Mutations in an antibody Fv modelled against a bacterial plasmid stabilization protein

The target was a bacterial plasmid stabilization system protein, possibly a single domain of it. Its site comprised an arginine-rich helix and neighboring strands and loops bearing hydrophobic side chains.

Target sequence: MKWSHTRRSRRDYDTAPSTVQAAFEKQLQLLLKDPHHPSLRTKKYQGADNIWQARVNRDWRFYFLIEANVYTILAIIPHPK

Starting Fv: VH: QVQLQESGAEVMKPGASVKISCKATGYTYTWDTVEWVKQRPGHGLEWIGEILISFGGTYYNEKFKGKATFTADTSSNTAYMQLSSLTSEDSAVYYCARTLRNDQYWGQGTTLTVSS VL: DIELTQSPATLSVTPGDSVSLSCRASQSIDDYLHWYQQKSHESPRLLIKYASTLESGIPSRFSGSGSGTDFTLSINSVETEDFGMYFCQQDLILPLTFGGGTKLEIK

The predicted pose of the binder on its target:
Amino acid sequence: MKWSHTRRSRRDYDTAPSTVQAAFEKQLQLLLKDPHHPSLRTKKYQGADNIWQARVNRDWRFYFLIEANVYTILAIIPHPK
Amino acid sequence: QVQLQESGAEVMKPGASVKISCKATGYTYTWDTVEWVKQRPGHGLEWIGEILISFGGTYYNEKFKGKATFTADTSSNTAYMQLSSLTSEDSAVYYCARTLRNDQYWGQGTTLTVSS
Amino acid sequence: DIELTQSPATLSVTPGDSVSLSCRASQSIDDYLHWYQQKSHESPRLLIKYASTLESGIPSRFSGSGSGTDFTLSINSVETEDFGMYFCQQDLILPLTFGGGTKLEIK
């Protein structure tokens, strides 16, 4: 699997705290290796658009699409609550 | 072919509210952001804010907080901006824009005229 | 808010001339600078993203350079369809901001 940013997710990453940047990079490598890794807590977020959610850390999530062999990162944002 | 269609021109009285729509056609995904931009002669382009349609997350430029409210209807792939308590300073052309993966699309613009 | 200062305000040229437009940011925005063209009565059109990446469908006579605070849009051999307004926009620090624009007009 390969991956890419969107314009939104690239900005999200670059403006996130450095701890979130590091955690996202680690979690992204796990996603590329094993999308079912327990640390990711991968789950479907929206059925119509095939949007998936995964964990960055306790307080942050990232969202992505799976299209062919590419994960397209949509957003990296704080988790509500 | 992707197109963003905004609602038609509006003439409003001071104190009223207006809701501008931005409908995407030729594209069924709603996972990107919709941005809103104001343009007045002599004031250039002003970024009002953005909404992540599928996630509902909004950001408002502080200058437009309390003035602009963003909503979306994912089933119709339509974003909305409501402007409240209209004054003559709200007279402008309003654009919506979307970045879908690597491509950016703009609405045709909505001209709002606020006059007594 | 990030201020973007564009210069010159107006640039009068003859078709075939090569030109450079400047955009200066009030603080570093890395390469998060985009260039737009806007013709009379039209929506803005993205030309260059991330300082130097040409948008799909944009003629190769357009190019961008710079990072940090100083950015340049270059047009090699201006064509008649290139006349209009040019805006830079930063896309790193919310709220997003635009420069005041440079008008490219026929001499």
């Amino acid at each position: 699997m390969k991956w890419s940013h969107t314009r939104r997710s690239r900005r999200d990453y670059d403006t996130a705290p450095s701890t979130v940047q590091a955690a996202f990079e680690k979690q992204l490598q796990l996603l590329l290796k094993d999308p079912h890794h327990p640390s990711l807590r991968t789950k479907k977020y929206q059925g119509a658009d095939n949007i998936w959610q995964a964990r960055v850390n306790r307080d942050w999530r990232f969202y992505f699409l799976i299209e062919a062999n590419v994960y397209t990162i949509l957003a990296i944002i704080p988790h509500p609550k | 072919q992707v197109q963003l269609q905004e609602s038609g021109a509006e003439v409003m009285k001071p104190g009223a509210s207006v809701k501008i729509s931005c409908k995407a056609t030729g594209y069924t995904y709603t996972w990107d952001t919709v941005e809103w931009v104001k343009q007045r002669p002599g004031h250039g382009l002003e970024w009002i804010g953005e909404i992540l349609i599928s996630f509902g997350g909004t950001y408002y430029n502080e200058k437009f907080k309390g003035k602009a409210t963003f909503t979306a209807d994912t089933s119709s792939n339509t974003a909305y901006m409501q402007l409240s308590s209209l004054t003559s300073e709200d007279s402008a052309v309003y654009y919506c824009a979307r970045t879908l993966r690597n491509d950016q699309y703009w609405g045709q613009g909505t001209t709002l005229t606020v006059s007594s | 808010d990030i201020e973007l200062t564009q210069s010159p305000a107006t640039l009068s040229v003859t078709p075939g001339d090569s030109v450079s437009l400047s955009c200066r940011a009030s603080q570093s925005i890395d390469d998060y600078l985009h260039w737009y063209q806007q013709k009379s009565h039209e929506s803005p059109r993205l030309l260059i993203k991330y300082a130097s990446t040409l948008e799909s469908g944009i003629p190769s006579r357009f190019s961008g350079s710079g990072s940090g605070t100083d950015f340049t849009l270059s047009i090699n051999s201006v064509e008649t369809e290139d006349f209009g307004m040019y805006f830079c926009q930063q896309d790193l620090i919310l709220p997003l901001t635009f420069g005041g624009g440079t008008k490219l007009e026929i001499k």

All structures and changes in binding came from computation, not experiment. Numbering is sequential along each chain. Binder residues are marked heavy or light, and unmarked residues belong to the target. Each candidate was made from and compared with the baseline, the best design up to that point.

The first candidate combined heavy D32I/E50D with light Y32H/D91I. Heavy Asp32 had no steady contact, heavy Glu50 paired with Arg11, light Tyr32 lay against Arg10, Arg11 and Asp14, and light Asp91 paired with Arg7 and Arg11. This binder was predicted to be a far weaker hit than the baseline. It could not be placed reliably, leaving the cause unresolved.

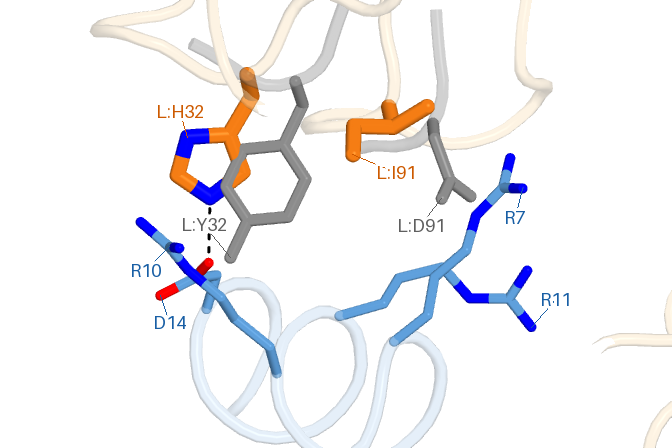
Light Y32H/D91I near Arg7, Arg10, Arg11 and Asp14, with old side chains gray, new ones orange and target residues blue. These views use one predicted model apiece and draw its polar contacts as dashes; only those that persist from model to model count as bonds in the text.

Light D91E lengthened the CDR-L3 acid paired with Arg7 and Arg11. Predicted binding improved, and this became the baseline. The glutamate kept both salt bridges and also rested against Arg11, perhaps through its added reach, although heavy Tyr29 lost contact with Asp49.

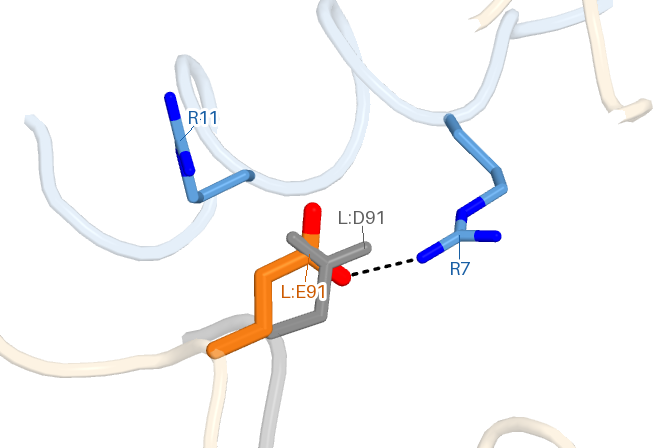
Light D91E with Arg7 and Arg11.

Heavy T99D replaced a CDR-H3 threonine resting against Arg7. Our calculations indicated that it strongly disfavored complex formation. The aspartate formed a salt bridge with Arg7, but the backbone hydrogen bond from heavy Arg101 to that residue disappeared. The ion pair may not have repaid the cost of burying a charge and disturbing the loop.

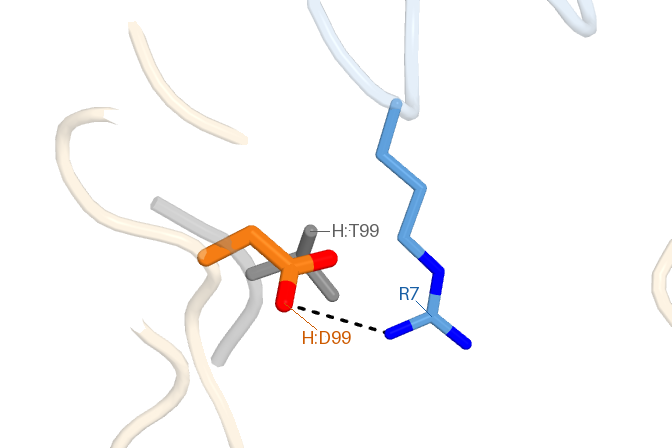
Heavy T99D with Arg7.

Heavy E50D shortened a CDR-H2 acid that bridged Arg8 and Arg11 in the baseline. With it installed, the binder was predicted to be inferior. The aspartate reached only Arg11, and light Tyr32 lost part of its hold on the helix. Spanning both arginines apparently required the longer side chain.

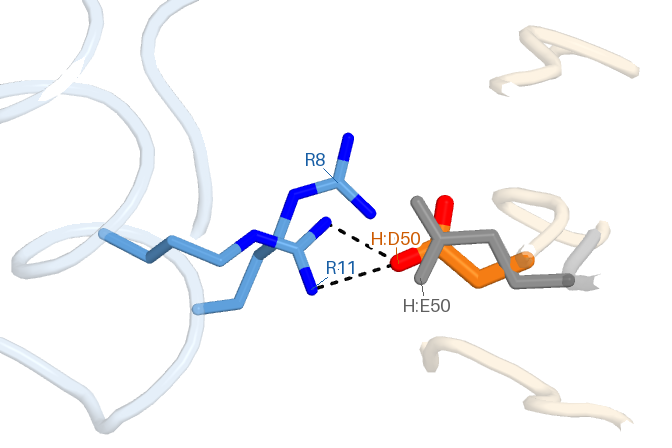
Heavy E50D with Arg8 and Arg11.

In heavy W31F/L52T/S54Y/D103K, heavy Trp31 had covered Ile51, Leu65 and Leu74, and heavy Leu52 had met Arg8 and Ile77. Heavy Ser54 had grazed Tyr45 and Gln46, while heavy Asp103 had no stable partner. The candidate was a far weaker predicted hit. The new tyrosine contacted Tyr45, Ala48 and Ile51 and the threonine hydrogen-bonded to Arg8, but the phenylalanine retained only Leu74. Reduced hydrophobic cover and lost hydrogen bonds to the Arg7 backbone may have outweighed the gains.

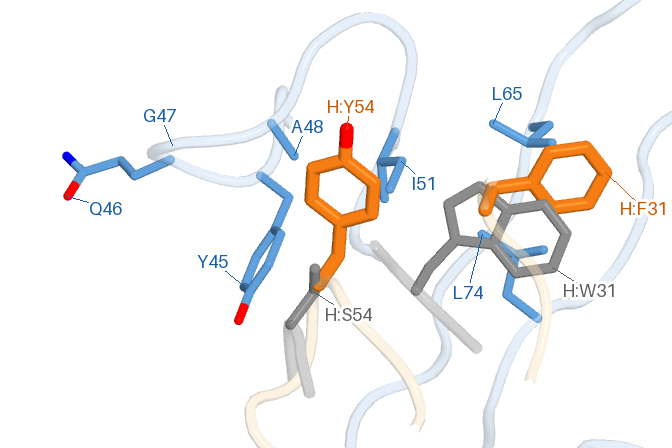
Heavy S54Y/W31F with the Tyr45 to Ala48 segment, Ile51, Leu65 and Leu74.

Heavy W31F/N102G paired the same tryptophan mutation with removal of an asparagine hydrogen-bonded to the Arg7 backbone. Predicted binding deteriorated sharply, and no dependable arrangement emerged. The smaller ring, the missing amide or a more flexible CDR-H3 could each have contributed.

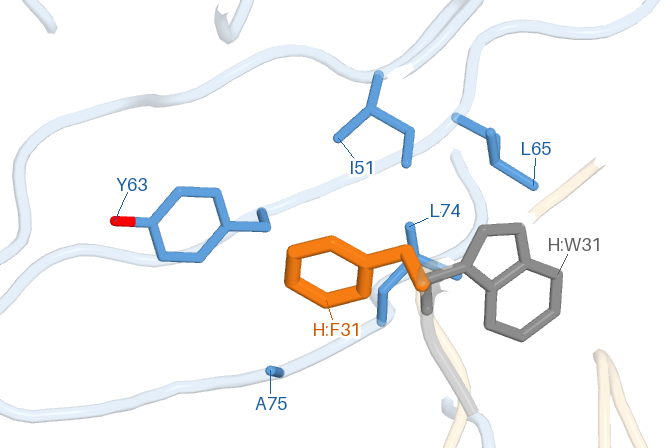
Heavy W31F with Ile51, Tyr63, Leu65, Leu74 and Ala75.

Heavy L52D with light L96Y changed the leucine beside Arg8 and Ile77 and another just brushing Arg11. Calculations indicated that the pair strongly disfavored association. The aspartate paired with Arg8 and the tyrosine hydrogen-bonded to Arg11, but the Ile77 contact and the bridge from heavy Glu50 to Arg8 were lost. The new acid may simply have displaced an existing partner while sacrificing nonpolar contact.

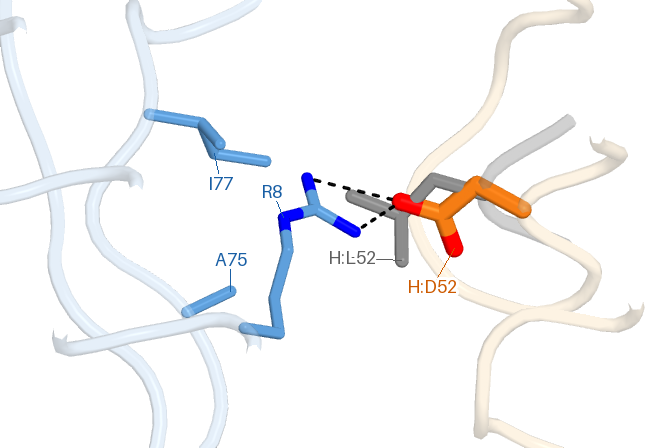
Heavy L52D with Arg8, Ala75 and Ile77.

Heavy T30I/E50Q with light Y32F/E91N altered a threonine grazing Asp49, the two glutamates flanking Arg11, and the tyrosine hydrogen-bonded to Asp14 and the helix backbone. The modelled binder was far inferior and had no well-defined position. Removing both charges along with the hydroxyl plausibly left the helix too few polar partners.

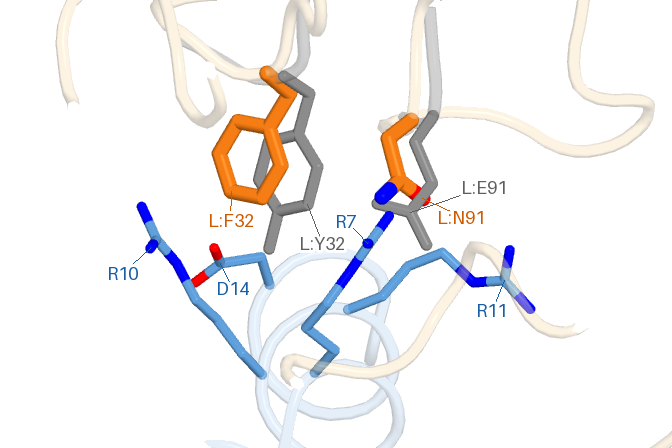
Light Y32F/E91N, laid onto the earlier design's pose, with Arg7, Arg10, Arg11 and Asp14.

Heavy F55L with light E91N changed a phenylalanine contacting Tyr45, Ile51, Tyr63, Leu74, Ala75 and Ile77, and the glutamate bridging Arg7 and Arg11. This was a stronger predicted hit and became the baseline. The leucine kept all but Ala75 and Ile77, while the asparagine only skimmed the arginines. Heavy Thr30 and Trp31 gained contact with Asp49, and heavy Asn102 with Arg7, suggesting a reseated interface. Neither mutation could be credited alone, but a charge at light position 91 was evidently dispensable here.

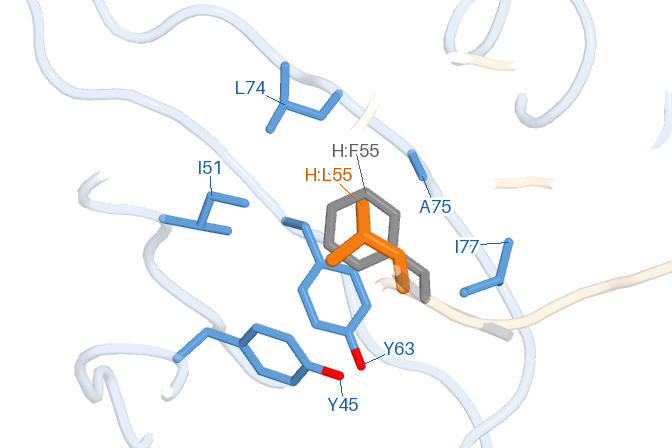
Heavy F55L with Tyr45, Ile51, Tyr63, Leu74, Ala75 and Ile77.

Heavy V34A/G57P with light Y32N/L94E changed two heavy residues lacking steady contacts, the light tyrosine along the helix, and a light leucine at the edge of Arg11. Predicted binding improved, and all four were carried forward. The new glutamate bridged Arg8 and Arg11, and heavy Glu50 and Tyr59 engaged Arg8. The proline grazed Ile77. These gains may have offset the asparagine's faint contact with Arg10 and Asp14.

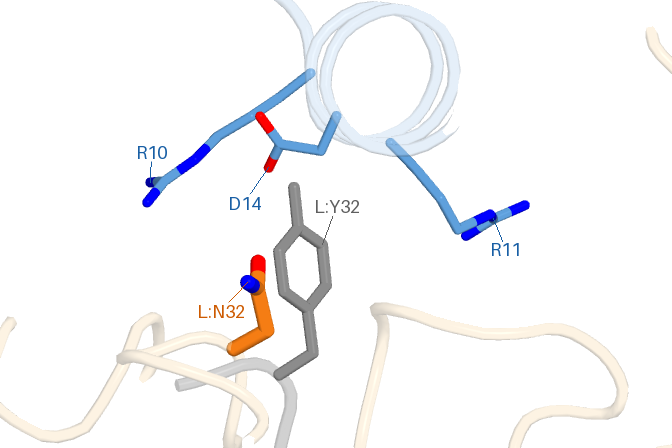
Light Y32N with Arg10, Arg11 and Asp14.

Heavy R101K with light N32Y replaced an arginine paired with Glu67 and restored the tyrosine where asparagine had skimmed the helix. Our calculations indicated that this favored complex formation, making it the baseline. The lysine kept the salt bridge, nestled against Thr6 and Thr72, and made a backbone hydrogen bond with Arg7. The tyrosine again engaged Arg10, Arg11 and Asp14, so either mutation could have helped.

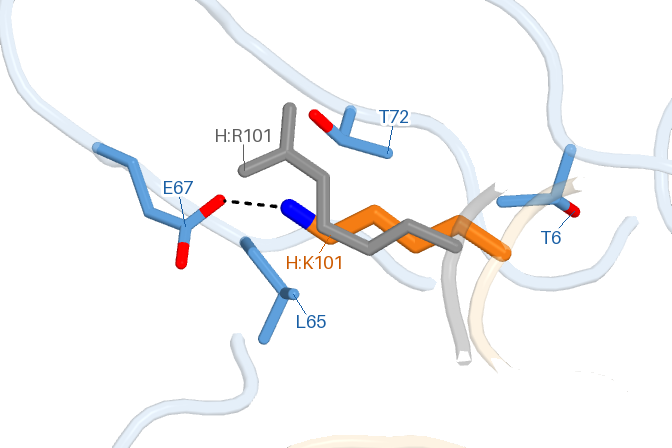
Heavy R101K with Thr6, Leu65, Glu67 and Thr72.

Heavy L55F/N102S changed the leucine against Tyr45, Ile51 and Tyr63 and the asparagine against Thr6 and Arg7. With both installed, the binder was predicted to be far inferior. The phenylalanine lost Ile51 and the backbone hydrogen bond to Tyr45, the serine held no lasting contact, and heavy Lys101 slipped from Thr6, Arg7 and Thr72. Both loops seemed to fit less closely.

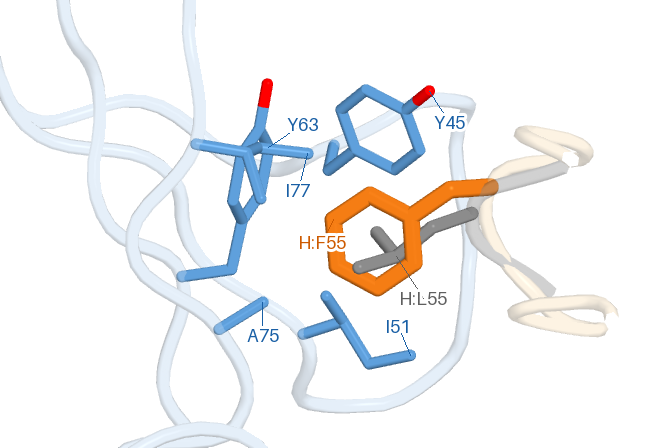
Heavy L55F with Tyr45, Ile51, Tyr63, Ala75 and Ile77.

Heavy Y59E replaced a tyrosine that lay against Arg8 and hydrogen-bonded to it. The result was a far weaker predicted hit. The glutamate paired with Arg8, but light Glu94 lost its own bridge there. An arginine already served by acids probably gained more from an aromatic neighbor.

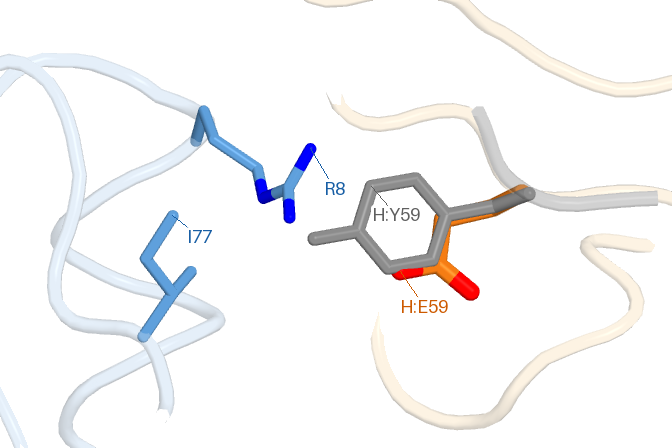
Heavy Y59E with Arg8 and Ile77.

Heavy L52I with light Y32N changed the leucine against Arg8 and the tyrosine spanning Arg10, Arg11 and Asp14. Predicted binding deteriorated. The isoleucine preserved its contact, whereas the asparagine scarcely reached the helix, and CDR-H3 lost hydrogen bonds to Arg7. This pointed to the tyrosine as the likelier loss, without isolating it.

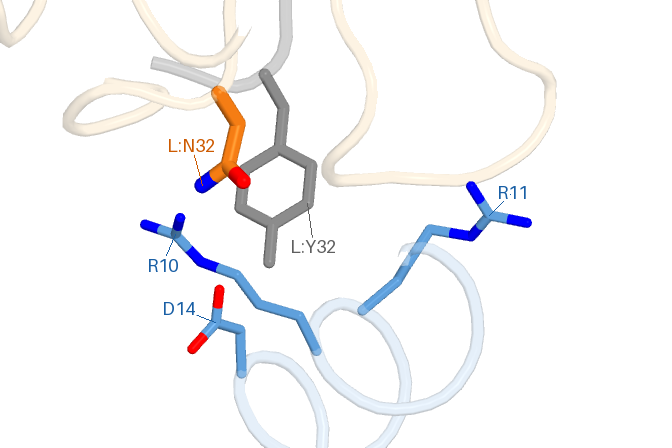
Light Y32N beside Arg10, Arg11 and Asp14.

Light Y50D replaced a CDR-L2 ring lying against Arg7 and Arg10. Calculations indicated that it disfavored complex formation. The aspartate paired with Arg10 but left Arg7, as did heavy Thr99 and Lys101. The ring may have helped hold Arg7 against CDR-H3.

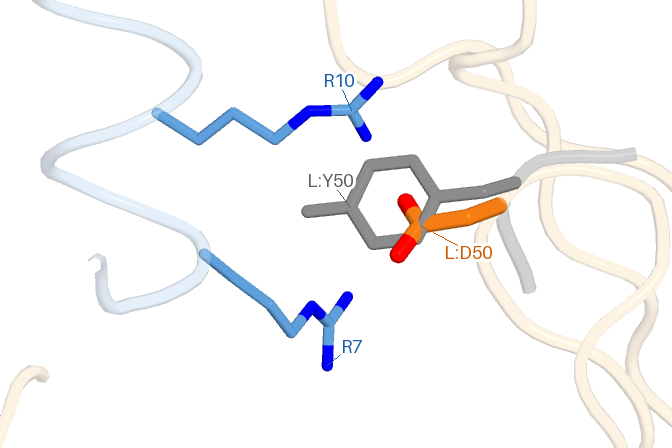
Light Y50D with Arg7 and Arg10.

The best design overall arose from heavy R101K with light N32Y. It differed from the start by heavy V34A/F55L/G57P/R101K and light D91N/L94E, and was predicted to bind far better, with a confidently modelled interface.

Final Fv: VH: QVQLQESGAEVMKPGASVKISCKATGYTYTWDTAEWVKQRPGHGLEWIGEILISLGPTYYNEKFKGKATFTADTSSNTAYMQLSSLTSEDSAVYYCARTLKNDQYWGQGTTLTVSS VL: DIELTQSPATLSVTPGDSVSLSCRASQSIDDYLHWYQQKSHESPRLLIKYASTLESGIPSRFSGSGSGTDFTLSINSVETEDFGMYFCQQNLIEPLTFGGGTKLEIK

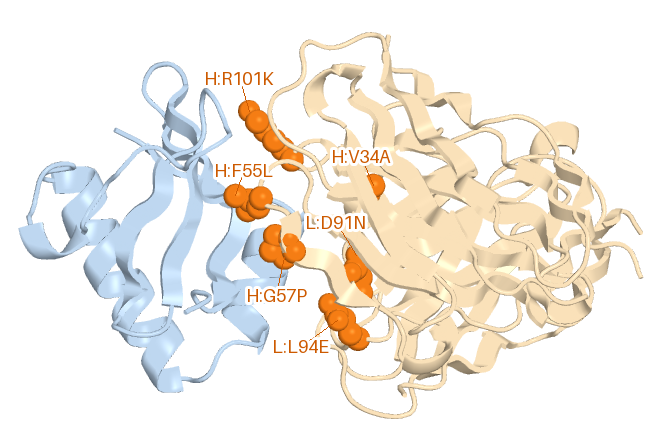
The final complex, with the target pale blue, the binder pale orange and side chains differing from the start as orange spheres.

The predictions favored a mixture of acids and aromatic rings around the target's arginines. Glutamates at heavy 50 and light 94 bridged Arg8 and Arg11, light Asp31 paired with Arg10, and a neutral amide sufficed at light 91. Tyrosines at heavy 59, light 32 and light 50 supplied broad contact along the helix. Heavy Thr99, Lys101 and Asn102 held the Thr6 and Arg7 region, with the lysine also meeting Glu67. Hydrophobic side chains suited the adjoining surface, with heavy Trp31 at Leu74 and heavy Leu55 at Tyr45, Ile51 and Tyr63, although these preferences rested on combined mutations.

The predictions argued against shortening heavy Glu50 and against treating every arginine as a place for another acid. Acids at heavy 59, heavy 99 and light 50, and at heavy 52 alongside a second mutation, all formed salt bridges, yet existing contacts were lost and predicted binding fell.